A nanobody against a Knr4/Smi1-like protein

The target is a Knr4/Smi1-like domain-containing protein from Bacillales, and the sequence used here may be just one domain of it. The site spans helices, strands and loops, with many acidic side chains set among aromatic and aliphatic ones.

The target sequence is: MAEIFGSHKNLSLEQIEKFEIEYNVKLTKLYKIFLLKWNGGKVAPNLFTISGEQGRSVLNVFYGIGDMYDNLADFIDIMDERLPAGFIPIGDDPAGNAICLGTKEPYYEKIYFWDHEQEPENSDDMSNMYFLANNIEEFLNSLYGEDEQNNS

The binder, a nanobody, starts as: QVQLQESGGGLVQAGGSLRLSCAASGQTSRIQQMGWFRQAPGKEREFVALILKVKDKTYYADSVQGRFTISRDNAETTVYLQMNSLKPEDTAVYYCAAHTGAARLRRAQNLYWGQGTQVTVSS

Structure prediction before any mutation:
Amino acid sequence: MAEIFGSHKNLSLEQIEKFEIEYNVKLTKLYKIFLLKWNGGKVAPNLFTISGEQGRSVLNVFYGIGDMYDNLADFIDIMDERLPAGFIPIGDDPAGNAICLGTKEPYYEKIYFWDHEQEPENSDDMSNMYFLANNIEEFLNSLYGEDEQNNS
Amino acid sequence: QVQLQESGGGLVQAGGSLRLSCAASGQTSRIQQMGWFRQAPGKEREFVALILKVKDKTYYADSVQGRFTISRDNAETTVYLQMNSLKPEDTAVYYCAAHTGAARLRRAQNLYWGQGTQVTVSS
């Protein structure tokens, strides 16, 4: 079971709603429940599979709301007009690829991988976007570690 | 794709100041983070400062907070590191870095790097 560690000060729903107003974004129901439990942090185990062709990657960190270094506001600004409409970045991998949350239909709640090295000229082009999970909880449950000790 | 050129290094007395510059060229439109790292002899490369293009937001390592200032010009993709109140322990090769992906500059792999400029602070 994946464990989140290094999480920051707990959020209230009011703080999340204030963030939504300030950044003109509507966070999804399940993602807000996740943020209420863990305001950002690192995860272990943290490997995930993108696809048979794309392979796997490492979840580096989930962003939080607040003044912490890895904060959601900064990355929404960094990725502004680079993600397809209706997506926000919620975490990354070491290479600079993004873990993205769909905020609008047909991608509401869905978790996607954004491949930095295949970034298209048109940001609404989904060709570098790869489905990971139907929601944040499913994504967490899909994370795995390296093979068992007896295999290493 | 992105080239970084550093300048401004040199020898300075403790308590003195230096200003480093880093100019980015090539495909710079997607650079959203630029910053500085340093590496002293026998030590690992360490983060010094970064600036975000959006709102010019800055972050500093604890060891330089209050003494160093990172800035950028608005017309060119150039960043500066103003280093004041220099100490012998600031002696290092200073590297400019840039990132175009999602990960924070401090943690990201596949950064664009300059070749480095030597800063030597004599006691």
């Amino acid at each position: 079971m994946a464990e989140i560690f290094g999480s920051h000060k707990n959020l209230s729903l009011e703080q999340i709603e204030k963030f939504e107003i300030e950044y003109n974004v509507k966070l999804t129901k399940l993602y807000k429940i996740f943020l209420l439990k863990w305001n950002g942090g690192k995860v272990a185990p943290n490997l995930f599979t993108i696809s048979g062709e794309q392979g796997r990657s490492v979840l580096n960190v989930f962003y939080g709301i607040g003044d912490m270094y890895d904060n959601l506001a900064d990355f929404i600004d960094i990725m502004d007009e680079r993600l397809p409409a209706g997506f926000i970045p919620i975490g990354d991998d070491p290479a600079g690829n993004a873990i993205c949350l769909g905020t609008k239909e047909p991608y509401y709640e869905k978790i996607y991988f954004w491949d930095h090295e295949q970034e298209p000229e048109n940001s609404d082009d989904m060709s570098n976007m790869y489905f990971l999970a139907n929601n944040i909880e499913e994504f967490l449950n899909s994370l795995y570690g390296e093979d068992e000790q007896n295999n290493s | 794709q992105v080239q970084l050129q550093e300048s401004g290094g040199g020898l300075v007395q403790a308590g003195g100041s230096l200003r480093l510059s880093c100019a980015a060229s090539g495909q710079t439109s997607r650079i959203q983070q630029m910053g500085w790292f340093r590496q002293a002899p026998g030590k690992e490369r360490e983060f010094v400062a970064l600036i975000l293009k959006v709102k010019d937001k800055t972050y500093y390592a604890d060891s330089v907070q209050g003494r160093f200032t990172i800035s950028r010009d608005n017309a060119e993709t150039t960043v500066y590191l103003q280093m004041n109140s220099l100490k012998p322990e600031d002696t290092a090769v200073y590297y400019c870095a840039a990132h175009t992906g999602a990960a924070r500059l401090r943690r990201a792999q596949n950064l664009y790097w300059g070749q480095g400029t030597q800063v030597t602070v004599s006691s």

Every structure and every change in binding described here comes from prediction, not measurement. Residues are numbered sequentially along each chain, not by an antibody scheme.

In the starting model, the binder's CDR1 reaches the target's Ile78 and Glu119, and CDR2 lies along target Tyr69, Asp74, Asp77 and Ile78. CDR3 stretches from target Tyr69 across to the segment between Asp92 and Ala98. Each trial makes one replacement in the binder, always on the running best.

We begin in CDR3 with p.Arg107Asn, which performs on a par with the starting design in silico. The arginine forms salt bridges with target Asp70 and Asp92, while the shorter, neutral asparagine only grazes Asn60, Asp70 and Pro94. Those bridges apparently add little net benefit. With nothing gained, Arg107 stays.

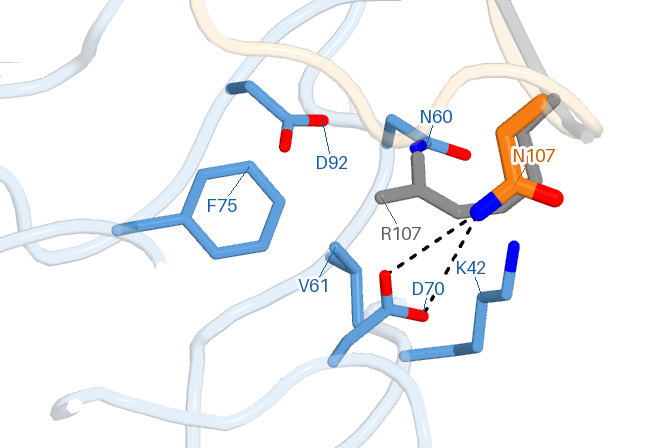
The p.Arg107Asn replacement, with the old side chain in gray, the new one in orange, and target residues including Asn60, Asp70 and Asp92 in blue. The close-ups each come from a single predicted structure, whose polar contacts are dashed; some don't hold up in repeat predictions, and the text doesn't count them.

Next comes p.Gly101Arg, also in CDR3, and it underperforms by a wide margin in silico. The glycine lightly brushes target Ile78, Gly96 and His116. The variant has no reliably predicted pose, so we cannot read its contacts, but a long side chain may simply have nowhere to go.

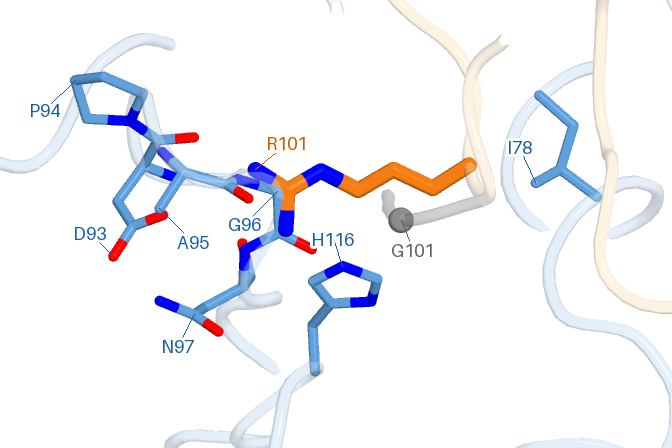
The p.Gly101Arg variant laid onto the earlier design's pose, near target Ile78, Gly96 and His116.

In CDR2, p.Leu52Lys heavily underperforms the running best in silico. Leucine rests against target Asp74 and Ile78, and with lysine the complex cannot be modelled with confidence. A positive charge might seem suited to this acidic helix, but the position probably needs a nonpolar partner for Ile78.

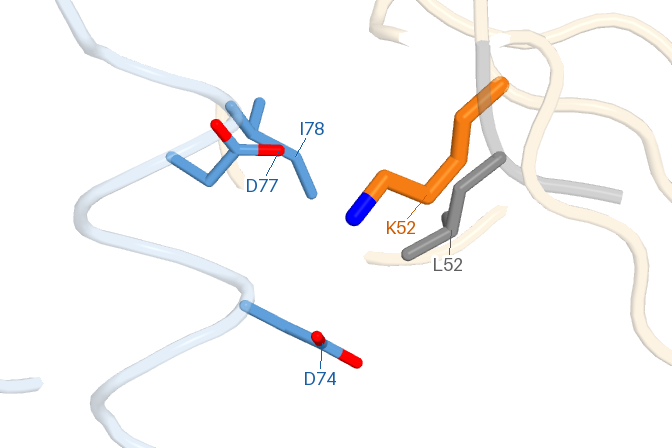
The p.Leu52Lys replacement beside target Asp74, Asp77 and Ile78.

With p.Gly101Ser, the design again greatly underperforms in silico. Glycine's glancing contacts give way to an uncertain pose, even though serine is small. Taken with the arginine result, this suggests that the loop needs either the space glycine leaves or a backbone shape that glycine adopts easily.

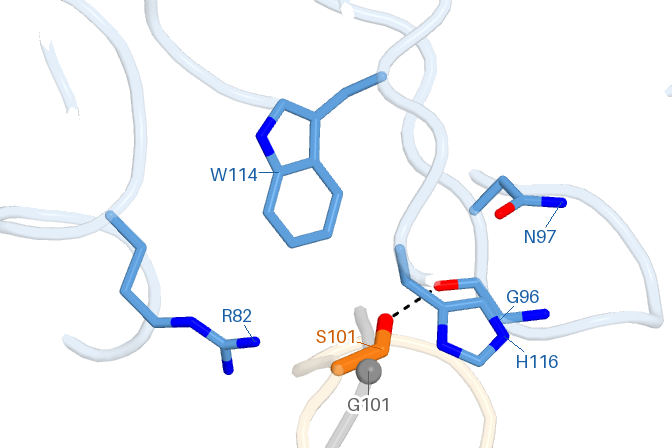
The p.Gly101Ser replacement with target Arg82, Gly96 and His116.

One position earlier, p.Thr100Asp outperforms the starting design in silico and becomes the running best. Aspartate keeps threonine's backbone hydrogen bond to target Arg82, and also lies against target His116 and hydrogen bonds to it. Elsewhere, binder Arg30 gains a backbone hydrogen bond to target Arg82, and binder Asn110 bonds to the backbone of target Ala95. A carboxylate is a good partner for histidine, which plausibly accounts for part of the gain.

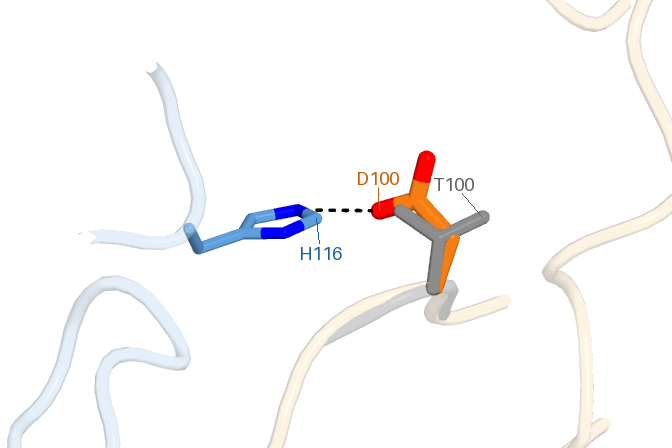
The p.Thr100Asp replacement next to target His116.

Turning to CDR1, p.Gln32Gly outperforms the running best in silico and is carried forward. Glutamine presses on target Ile78, whereas glycine hardly reaches it, and binder Leu52 regains the packing against Ile78 seen in the starting model. Removing a side chain may let its neighbours settle more comfortably against the helix.

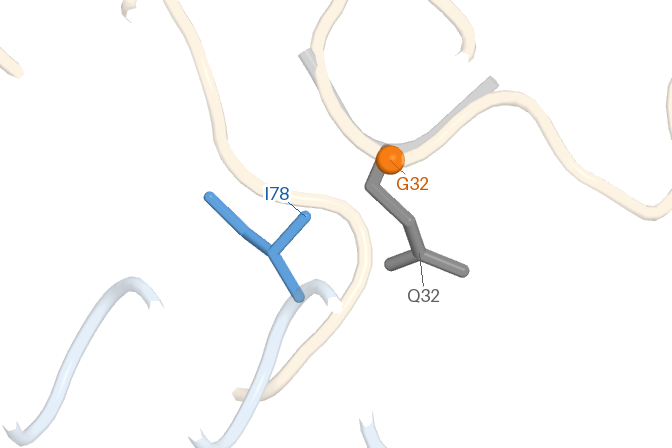
The p.Gln32Gly replacement next to target Ile78.

Back in CDR3, p.Arg106Asp outperforms in silico too, and joins the running best. Both residues lie against target Tyr69, but aspartate adds a hydrogen bond to it. Meanwhile, binder Ala102 loses contacts with target Tyr63 and Met79, and binder Arg107 loses its salt bridge to target Asp92. The new bond may outweigh these losses. Notice that an acidic site can still favor an acidic residue where the local partner suits it.

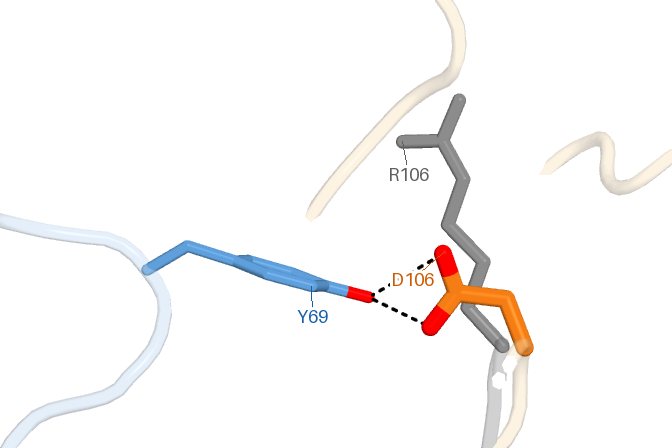
The p.Arg106Asp replacement beside target Tyr69.

Now take p.Tyr59Ile in CDR2. In silico, it underperforms severely. Tyrosine lies against target Tyr69 and hydrogen bonds to target Asn71 and Asp74, while isoleucine keeps only the packing. Binder Arg107 recovers its bridge to target Asp92 without rescuing the design, so the lost hydrogen bonds and aromatic ring are the likely cost.

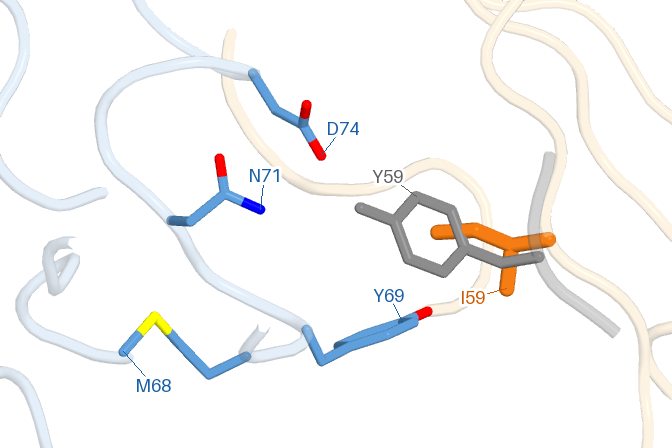
The p.Tyr59Ile replacement among target Met68, Tyr69, Asn71 and Asp74.

The replacement p.Asp106Val underperforms the running best in silico. Valine still touches target Tyr69, but its side chain cannot hydrogen bond. Of the three residues seen here, only aspartate makes that bond, which supports the idea that it matters beyond packing alone.

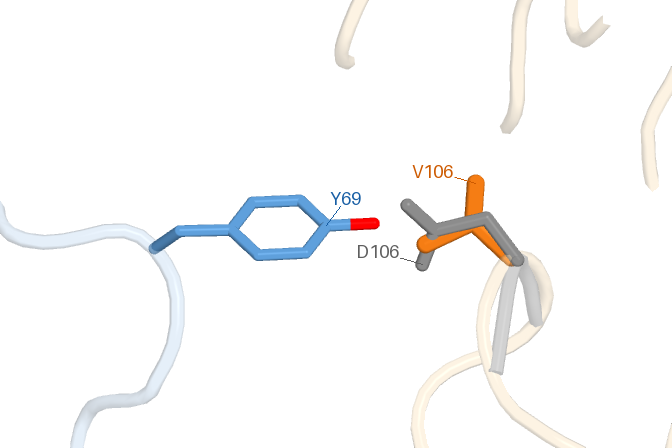
The p.Asp106Val replacement beside target Tyr69.

For p.Arg104Phe, in the middle of CDR3, the result is marked underperformance in silico, far below the running best. Arginine fits against target Tyr69, Asp74 and Phe75, hydrogen bonds to the Tyr69 backbone and forms a salt bridge with Asp74. Phenylalanine keeps the packing and extends it to target Ile78, but makes neither polar interaction. It may also shield Asp74 from water while offering its charge nothing in return.

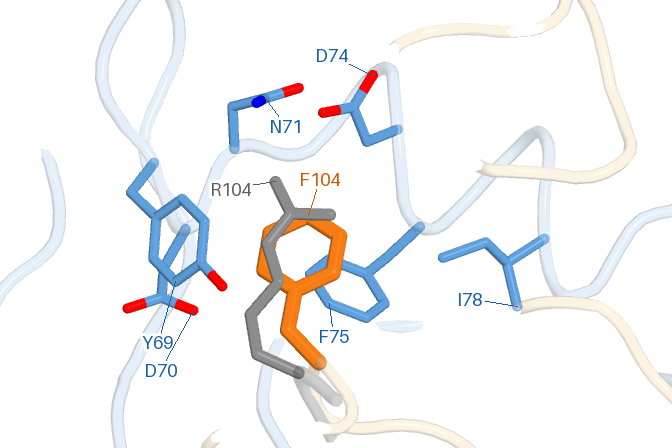
The p.Arg104Phe replacement among target Tyr69, Asp74, Phe75 and Ile78.

Next door, p.Ala103Tyr underperforms in silico. Alanine sits against target Asp92 and makes a backbone hydrogen bond to it. Tyrosine spreads over target Asn60, Asp92, Asp93 and Pro94, but that bond disappears, and contacts shift in CDR1 and CDR2. The bulky ring may be nudging the whole binder out of position.

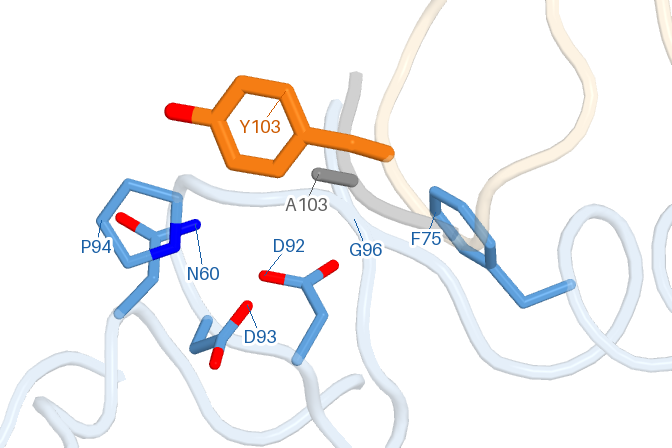
The p.Ala103Tyr replacement with target Asn60, Asp92, Asp93 and Pro94.

Then we have p.Arg104Lys, which underperforms the running best in silico. Lysine reproduces arginine's packing, its bond to the target's Tyr69 backbone and its salt bridge with Asp74, so the contacts do not explain the result. Arginine's flat guanidinium group may make the same interactions with better geometry.

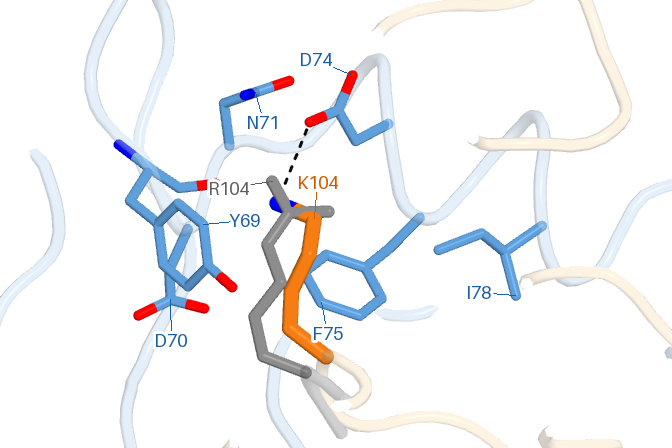
The p.Arg104Lys replacement among target Tyr69, Asp74 and Phe75.

A design carrying p.Ala102Met in CDR3 likewise underperforms in silico. Alanine touches target Ala98 and shares a backbone-to-backbone hydrogen bond with target Gly96. Methionine keeps both and adds packing that includes target Tyr63, Phe75, Met79 and Pro89. Nothing in those contacts accounts for the decline, although crowding or strain could.

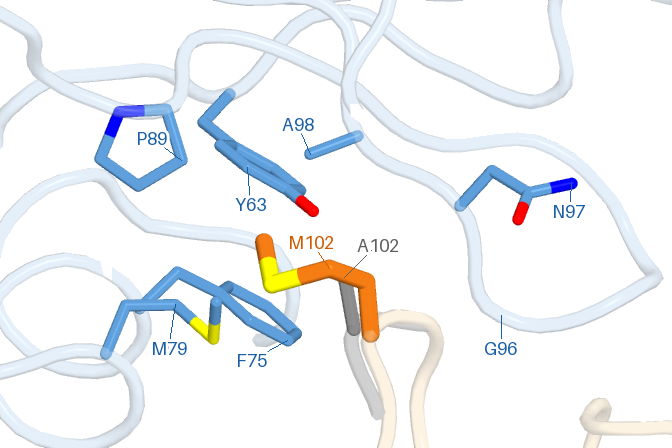
The p.Ala102Met replacement with target Tyr63, Phe75, Met79, Gly96 and Ala98.

With p.Ala103Gly, performance in silico is essentially unchanged, and alanine is retained. Glycine gives up the hydrogen bond and packing with target Asp92, while binder Ala102 and Asn110 gain contacts with target Met79 and Ala95, respectively. Since glycine and tyrosine both lose that bond, size seems the better explanation for the tyrosine result.

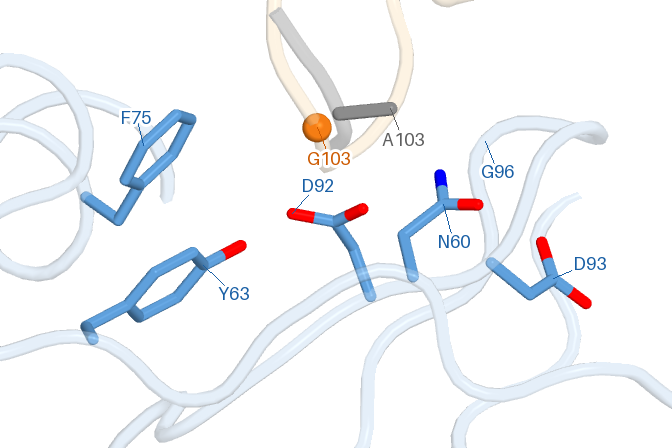
The p.Ala103Gly replacement near target Tyr63, Phe75 and Asp92.

Consider p.Arg104Ser, which underperforms in silico. Serine hydrogen bonds to target Asp70 but gives up arginine's interactions with Tyr69, Asp74 and Phe75. The setback is smaller than with phenylalanine, suggesting that this spot tolerates a small polar group better than a large nonpolar one.

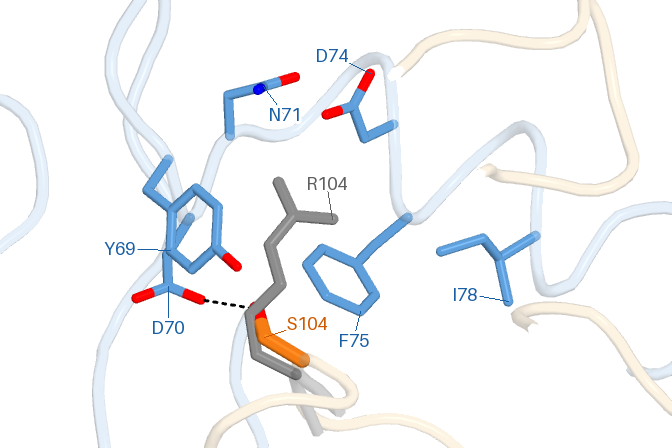
The p.Arg104Ser replacement among target Tyr69, Asp70, Asp74 and Phe75.

The overall best design carries p.Gln32Gly/p.Thr100Asp/p.Arg106Asp. It far outperforms the starting nanobody in silico, and its interface is predicted with confidence.

Its sequence is: QVQLQESGGGLVQAGGSLRLSCAASGQTSRIGQMGWFRQAPGKEREFVALILKVKDKTYYADSVQGRFTISRDNAETTVYLQMNSLKPEDTAVYYCAAHDGAARLDRAQNLYWGQGTQVTVSS

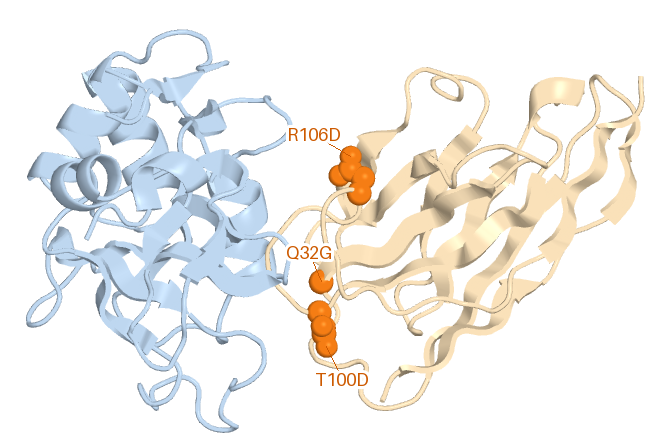
The whole final complex, with the target in pale blue, the binder in pale orange, and side chains that differ from the start as orange spheres.

So what does this target want from a binder? Around target Tyr69 and Asp74, the predictions favor side chains that both pack and hydrogen bond: the binder's Tyr59, Arg104 and Asp106. They favor binder Asp100 facing target His116 and, near target Ile78, a nonpolar Leu52 with glycine at binder position 32. The binder's Arg30, Lys55 and Lys57 form modelled salt bridges with target Glu119, Asp77 and Asp74, respectively, although no trial tests them.

The predictions also favor a compact stretch in CDR3, with glycine at 101, alanine at 102, and alanine or glycine at 103, while position 107 accepts either arginine or asparagine. They argue against adding bulk to that compact stretch, putting lysine at 52, or trading the polar groups at 59, 104 and 106 for purely hydrophobic contact.